The starting design was a helical minibinder of 77 residues, modelled against a bacterial 3D domain-containing protein. All structures and outcomes described here came from computational prediction, not measurement, and real binding may differ.

Target sequence: MIAEHTVVATAYSSTPDQTDDTPFTTASGTTVRDGIVATNFLPFGTLIRIPKLFGDKIFVVEDRMNRRYKTRIDIWFPERELAKIFGIKKVSIEVVAMAPQN

Starting design: GDDDRRRRNYKLDAEELEIMKDFANSIMRAVERSGRRGRKVDRIIRAFRRFRRAVENGASDNEIDDAFEDLIDTFYN

Backbone model:
């Protein structure tokens, strides 16, 4: 574990589309999928866990969110209703690995 | 996306500031746990002290935000 932070977590969604050039391209240039998180304070490629909510599930930072939010994460869900059910919560995250930065 | 690009974007409320302080403290806990020493650790400690001083002295939201981003970048880079 590299670090542990308490953050506000929100959720977002997009309708899955069928092409490589879909409008659902992340800020890092990937296509949205299960396990993506958006945040502004971690480098792209950083791996995190959210133990209390998602146990051992690994999330990867591949997206950005509104720049006003310096300390939040935004969790991608495949459906809007799932994102709505998630809501907004204060959670602990574990930063478990980072992409090479050098 | 948000269309509020360059106008009054750097407004900190009390909850965000509390979370930023908790973040800075969690970075220092991670540094202590690592046992690492050297130039990068010295830079992290210096960035933390600059952030803490900016908050304690009631610096502008922009100065606090800049110090926080520098601390984050120094630790995670």
């Amino acid at each position: 574990m590299i670090a542990e932070h308490t953050v506000v977590a929100t959720a977002y969604s997009s309708t899955p589309d069928q092409t490589d050039d879909t409008p659902f391209t992340t800020a890092s240039g990937t296509t949205v999928r299960d396990g993506i998180v958006a945040t502004n304070f971690l480098p792209f490629g950083t791996l995190i866990r959210i133990p209390k909510l998602f146990g051992d599930k690994i999330f990867v930072v591949e997206d950005r969110m509104n720049r006003r939010y310096k300390t939040r994460i935004d969790i991608w869900f495949p459906e809007r209703e799932l994102a709505k059910i998630f809501g907004i919560k204060k959670v602990s995250i574990e930063v478990v690995a980072m992409a090479p930065q050098n | 996306g948000d269309d509020d690009r360059r106008r009054r974007n750097y407004k900190l409320d009390a909850e965000e500031l509390e979370i930023m302080k908790d973040f800075a403290n969690s970075i220092m806990r991670a540094v202590e746990r690592s046992g690492r020493r050297g130039r990068k650790v010295d830079r992290i400690i210096r960035a933390f002290r600059r952030f803490r001083r900016a908050v304690e002295n009631g610096a502008s939201d922009n100065e606090i935000d800049d110090a926080f981003e520098d601390l984050i970048d120094t630790f995670y880079n």

The binder sat with its second and fourth helices against the target's N-terminal strand and nearby loops. On helix 2, Phe23 lay among target His5, Val7, Phe41 and Thr71, while Ile19 rested on target Thr71 and Ala30 on target Ala3. Binder Ser26 hydrogen-bonded to the target's His5 and the backbone of its Glu4.

On helix 4, Asp65 and Glu69 formed salt bridges with target Lys70, and Phe68, Ile72 and Phe75 met target Thr71, Phe41 and Ile2, respectively. Binder Tyr76 hydrogen-bonded to target His5 and covered a hydrophobic patch formed by target Leu42, Pro43, Val95 and Met98. Helix 1 added a hydrogen bond from Asp2 to target Asn66.

Each candidate was made from, and compared with, the best design so far, called the reference.

## Candidate 1: I19L and Y76V

With I19L and Y76V, predicted binding was greatly reduced, and no reliable pose emerged. Leucine only rearranged the branching of the side chain beside target Thr71. Valine, however, lacked both the ring that had covered the target's hydrophobic patch and the hydroxyl that could bond to its His5, making Y76V the likelier cause.

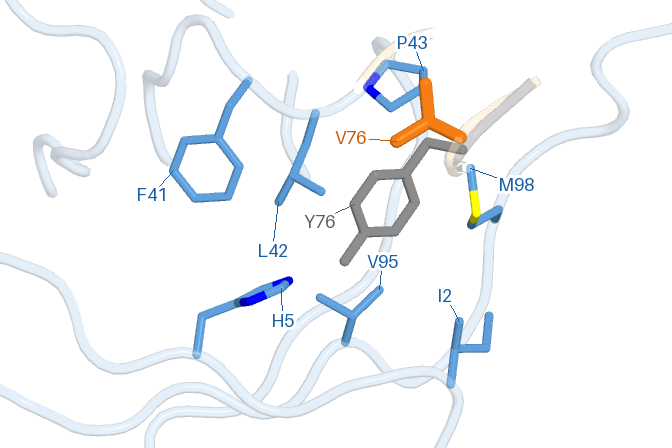
Y76V laid onto the reference pose near target His5, Leu42, Pro43, Val95 and Met98, with the old side chain gray, the new one orange and target residues blue. These views use one predicted model apiece and draw its polar contacts as dashes; only those that persist from model to model count as bonds in the text.

## Candidate 2: E16I, F23Y, F68T and F75K

Combining E16I, F23Y, F68T and F75K gave what was expected to be a much weaker binder. Binder Glu16 had made no steady contact, but all three phenylalanines had lain against the target. Making these positions more polar probably disrupted their packing, although the complex was too uncertain to show how.

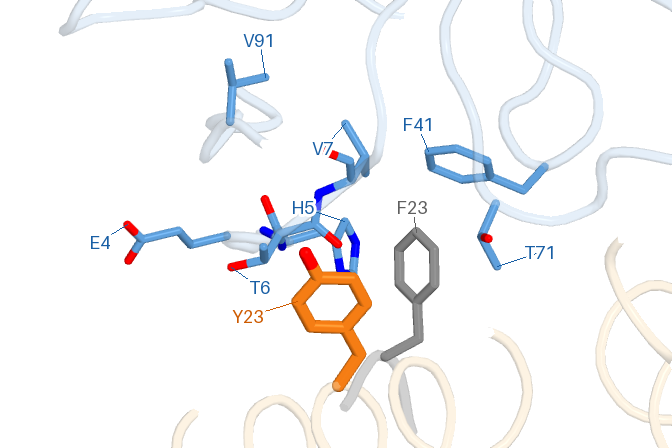
F23Y superimposed on the reference pose, among target His5, Val7, Phe41 and Thr71.

## Candidate 3: S26Q and F68Y

S26Q and F68Y sharply reduced predicted binding and left the binder's placement unresolved. Its small Ser26 had bonded directly to the target strand at Glu4 and His5, where glutamine may have been too long. Tyrosine also added a hydroxyl to the ring beside target Thr71, so either substitution could have been responsible.

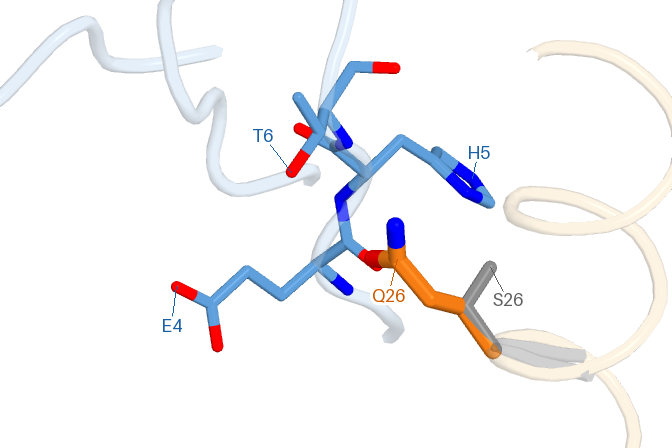
S26Q laid onto the reference pose beside target Glu4, His5 and Thr6.

## Candidate 4: I27E and F68V

The candidate carrying I27E and F68V was expected to be a far weaker binder, and it had no dependable pose. Binder Ile27 had only grazed target His5, but a glutamate there may have placed a charge where water could not easily stabilize it. Valine at binder position 68 also offered much less surface to target Thr71.

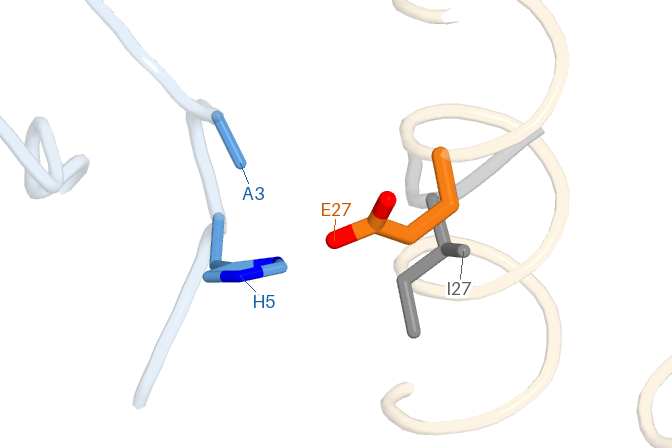
I27E placed on the reference pose near target Ala3 and His5.

## Candidate 5: F23N and R33Q

After F23N and R33Q, predicted binding was reduced. Binder Asn23 hydrogen-bonded to the target's His5 and Thr6 backbone, but gave up the ring's contacts with target Val7, Phe41 and Thr71. Binder Ser26 lost its bond to target His5, and Gln33 dropped a faint contact with target Met1. The new bonds, with some added packing by binder Met20 and Ile27, apparently did not repay these losses.

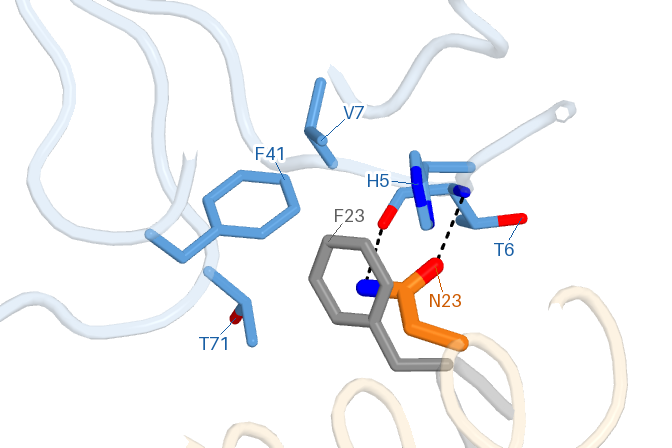
F23N with target His5, Thr6, Val7, Phe41 and Thr71.

## Candidate 6: R6A and F68Y

Pairing R6A with F68Y greatly reduced predicted binding, leaving no trustworthy pose. Arg6 in the binder's first helix had held no steady contact, so suspicion fell on F68Y, which candidate 3 shared. The space beside target Thr71 may have had no room or bonding partner for an extra hydroxyl, though F68Y was never tested alone.

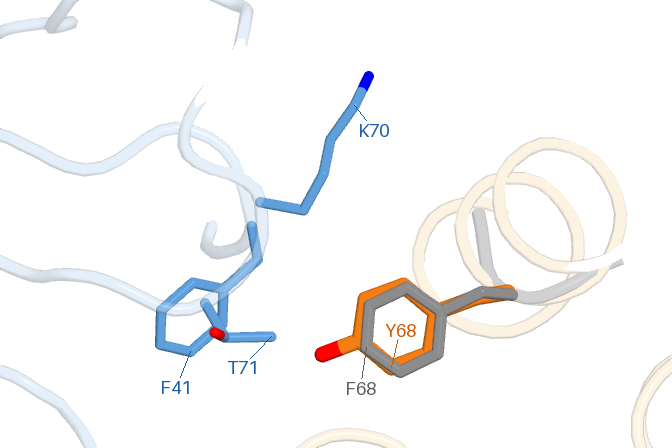
F68Y beside target Phe41, Lys70 and Thr71.

## Candidate 7: R6W and I19K

R6W and I19K left predicted binding essentially unchanged, and neither was kept. Binder Trp6 gained packing against target Arg67 and Arg68, whose flat charged groups suit aromatic rings. However, binder Lys19 exchanged packing on target Thr71 for a place near the positive target Arg72, and binder Arg7 approached target Arg67. Binder Phe23 and Ser26 also lost some hold on the strand. Gains and losses may have cancelled.

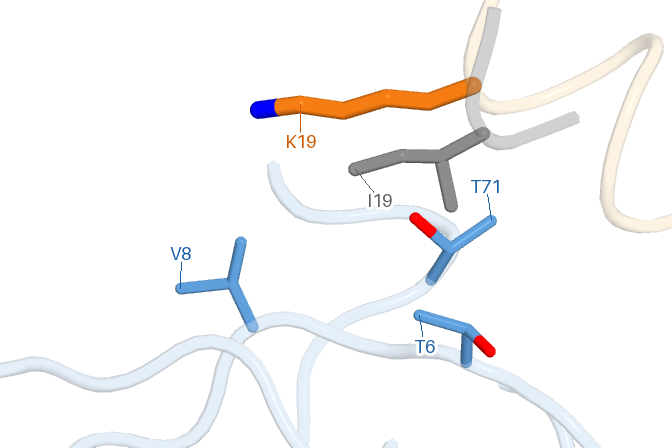
I19K near target Thr6, Val8 and Thr71.

## Candidate 8: N9R and F23Q

With N9R and F23Q, predicted binding was about the same, so the reference stayed. Binder position 9 made no steady contact before or after. Binder Gln23 lay against target His5 and Thr71 and hydrogen-bonded to the backbones of target Thr6 and Thr71, while binder Asp22 and Glu16 gained bonds to those threonines. Being longer than asparagine, glutamine could span the strand and the loop, which may explain why it stood in for the ring.

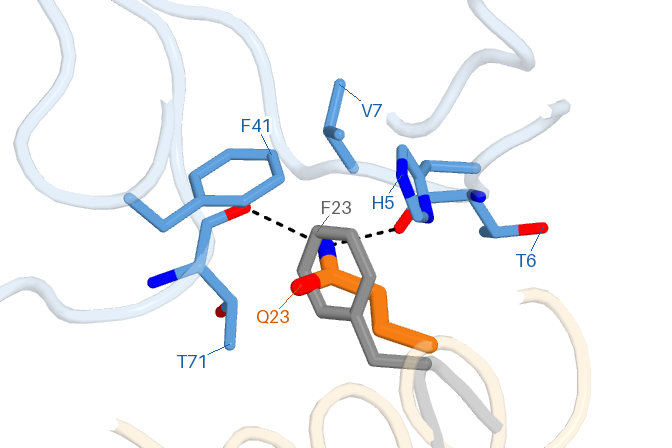
F23Q among target His5, Thr6, Val7, Phe41 and Thr71.

## Candidate 9: F68E and Y76I

F68E together with Y76I produced a far weaker predicted binder that could not be placed with confidence. Glutamate put a charge where a nonpolar ring had met target Thr71, and isoleucine could not reproduce tyrosine's bond to target His5. Either loss might have loosened helix 4.

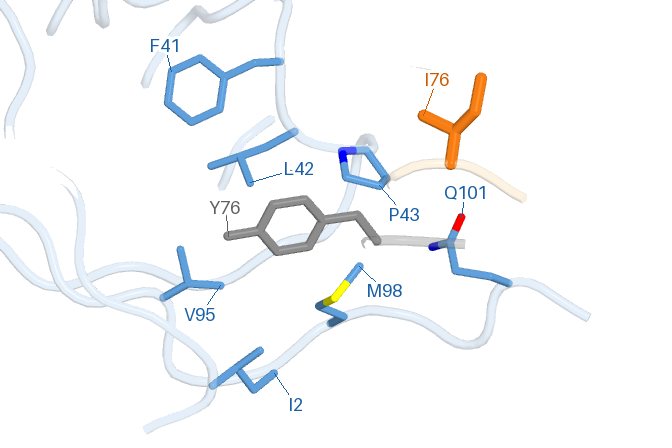
Y76I laid onto the reference pose near target Leu42, Pro43, Val95 and Met98.

## Candidate 10: I19V and A30E

For I19V and A30E, predicted binding was strongly reduced and the pose was uncertain. Valine shortened the side chain facing target Thr71. Binder Ala30 had sat against target Ala3, and since two alanines touch only at close range, a long, charged glutamate plausibly did not fit.

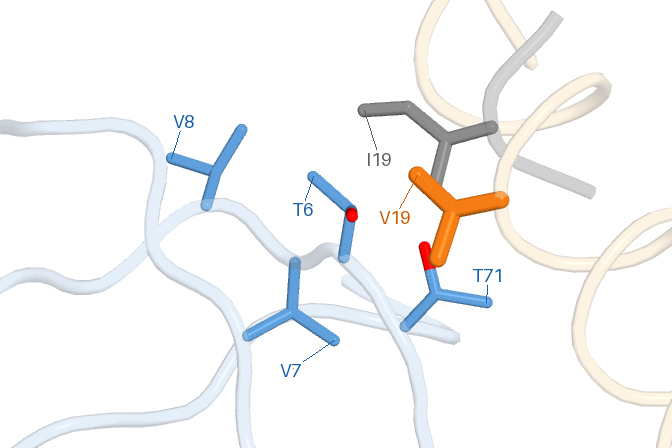
I19V with target Thr6, Val7, Val8 and Thr71.

## Candidate 11: R6Y and Y76I

A design with R6Y and Y76I was expected to be a much weaker binder, again without a reliable pose. Binder position 6 had accepted an aromatic residue in candidate 7, which pointed toward Y76I. Hydrophobic character alone seemed insufficient at the target's patch without tyrosine's reach or its hydrogen bond.

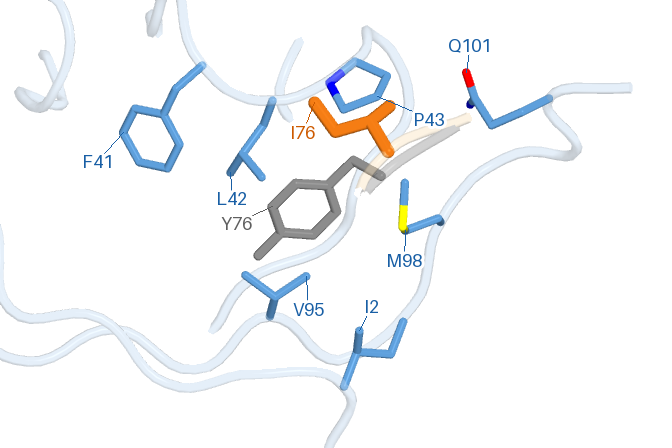
Y76I superimposed on the reference pose, with target Ile2, Phe41, Leu42, Pro43, Val95 and Met98.

## Candidate 12: I19G and F75R

I19G and F75R reduced predicted binding, and the arrangement of the complex was doubtful. Glycine removed the side chain that had met target Thr71, and it also tends to destabilize helices. Arginine brought a charge to the position facing the nonpolar target Ile2. Both could have contributed.

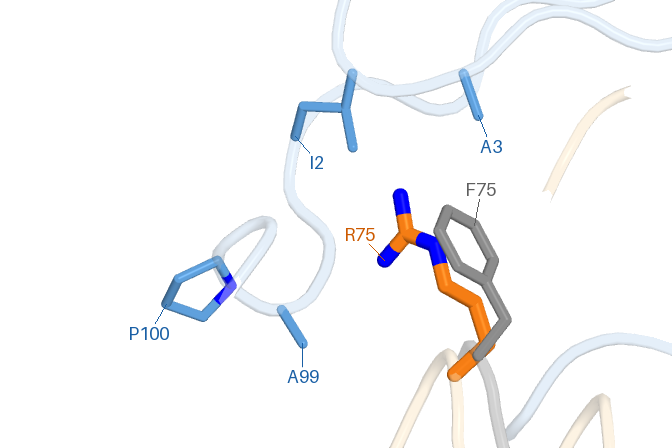
F75R near target Ile2, Ala3, Ala99 and Pro100.

## Candidate 13: A14P and I19L

With A14P and I19L, predicted binding was improved, and this candidate replaced the starting design as the reference. Where binder Ile19 had pressed on target Thr71, Leu19 lightly brushed target Thr6, Val8, Thr71 and Lys90. Binder position 14 had no steady contact in either form, though proline can favor the start of a helix. The contacts did not clearly explain the gain, but the tolerance of leucine strengthened the case against Y76V in candidate 1.

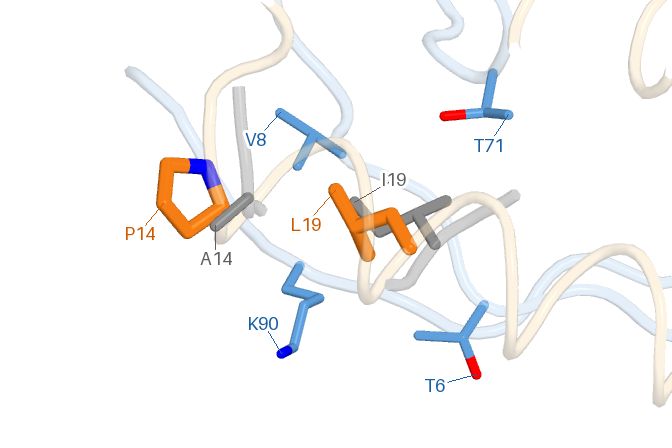
I19L and A14P, with target Thr6, Val8, Thr71 and Lys90.

## Candidate 14: N9D, K11P, M20Q and F48Y

N9D, K11P, M20Q and F48Y yielded what was expected to be a stronger binder, and all four were carried forward. Binder position 20 shifted its light contact from target Thr71 to target Lys70, against which binder Glu69 now also packed. Positions 9 and 11 in the binder's loop and 48 in helix 3 made no steady target contact. A better fit around the lysine may have helped, but no single substitution could be credited.

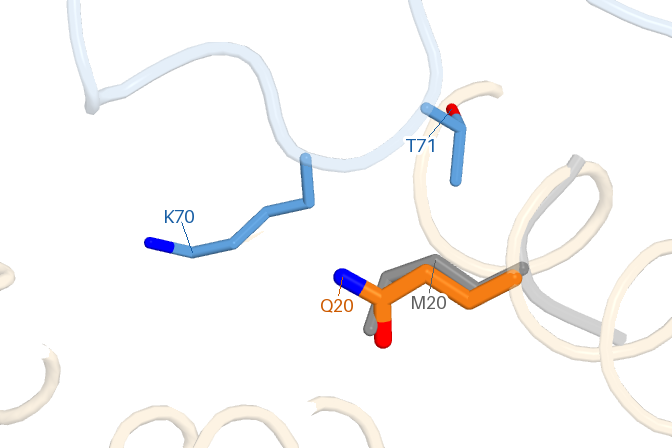
M20Q beside target Lys70 and Thr71.

## Candidate 15: G1D and F75W

Adding G1D and F75W reduced predicted binding, so both were dropped. The binder's first residue stayed off the interface. In the reference, binder Phe75 had reached target Ile2 and Ala3, whereas Trp75 met only Ile2. Binder Leu19 gained packing on target Thr6, but binder Ala30 parted from target Ala3 and binder Ser26 lost its bond to target His5. The bulkier ring may have disturbed the fit along the strand.

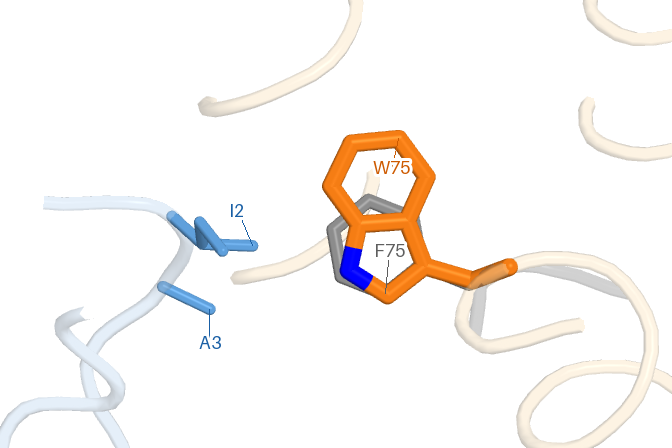
F75W with target Ile2 and Ala3.

## Candidate 16: R8P and E16D

R8P and E16D made no appreciable difference to predicted binding and were not retained. Proline removed only a glancing contact between the binder's loop and target Lys70, and neither acidic residue at binder position 16 engaged the target steadily. Little had changed at the interface.

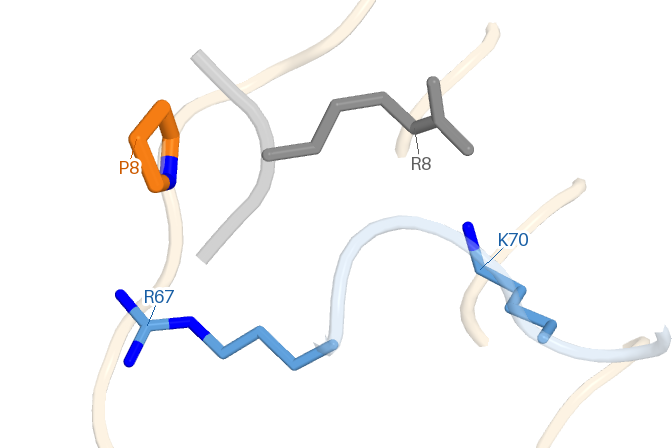
R8P near target Arg67 and Lys70.

## Candidate 17: D22S and D73R

D22S and D73R improved predicted binding, giving a new reference. Binder Ser22 only skimmed target Thr6, as aspartate had, and position 73 on helix 4 remained without a steady partner. Binder Leu19 settled against target Thr6 and Thr71, while binder Ser26 lost its bond to target His5. Any benefit therefore seemed indirect, perhaps through the leucine's firmer packing.

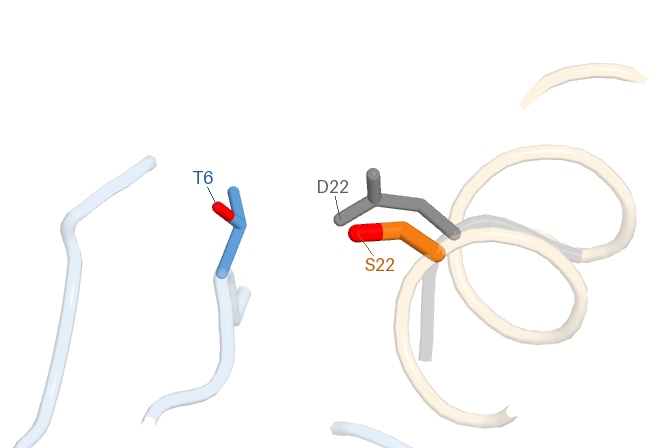
D22S beside target Thr6.

## Candidate 18: Y10R, L19M, D65I and I72S

The combination of Y10R, L19M, D65I and I72S was expected to be a weaker binder and was set aside. Binder Arg10 scarcely reached target Arg68, on which tyrosine had rested, and binder Ser72 replaced packing on target Phe41 with a bond to its backbone. Binder Ile65 still lay against target Lys70. Binder Met19 met target Thr6, Val7 and Lys90 but left Thr71, and binder Phe23 lost target Val7. The lost packing probably outweighed the gains, which included the restored bond from binder Ser26 to target His5.

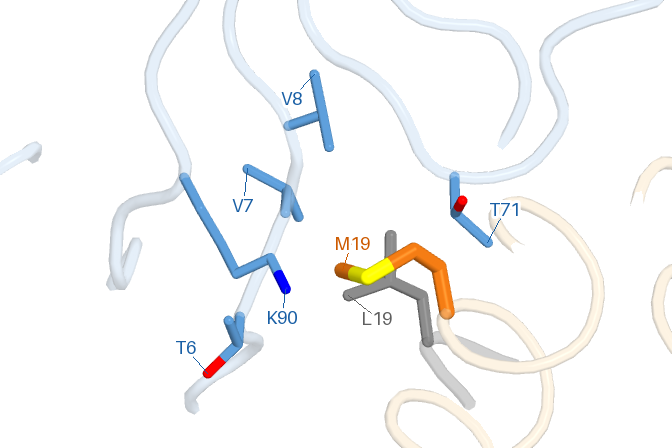
L19M among target Thr6, Val7, Val8, Thr71 and Lys90.

## The resulting design

Candidate 17 was the best design overall: GDDDRRRRDYPLDPEELELQKSFANSIMRAVERSGRRGRKVDRIIRAYRRFRRAVENGASDNEIDDAFEDLIRTFYN

It carried N9D, K11P, A14P, I19L, M20Q, D22S, F48Y and D73R, and its predicted binding was greatly improved over the start. Its confidently modelled interface kept the original core. Around that core, binder Tyr10 rested on target Arg68, binder Glu16 hydrogen-bonded to target Thr71, and binder Arg29 formed a salt bridge with target Glu4. Binder Arg6 lay near the like-charged target Arg67.

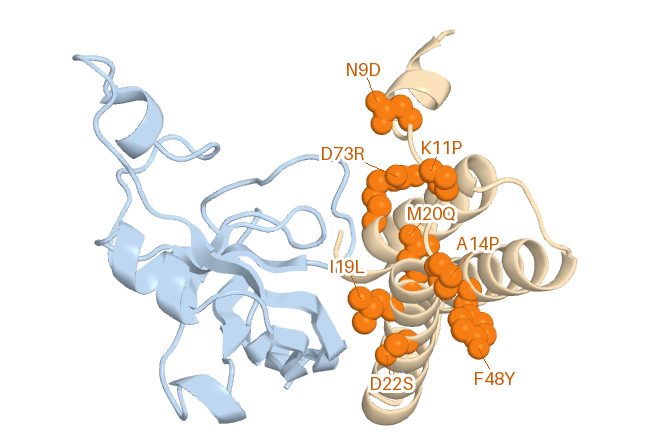
The whole final complex, with the target pale blue, the binder pale orange and side chains that differ from the start as orange spheres.

Against this target, the predictions favored a largely aromatic face on binder helix 4: Tyr76 for the target's hydrophobic patch and His5, Phe68 for its Lys70 and Thr71, Ile72 for its Phe41, and Phe75 for its Ile2. Every candidate that altered one of these four fared worse, although always with other substitutions present. An acidic residue at binder position 69 complemented target Lys70.

On helix 2, the predictions favored leucine at 19, small residues at 26 and 30, and a side chain at 23 able to span target His5 and Thr71, as phenylalanine and glutamine did. They argued against adding bulk close to the target strand, putting charges on the nonpolar face of helix 4, or shrinking its rings. The predicted gains came from leaving that core intact and changing residues at its edge or outside the interface.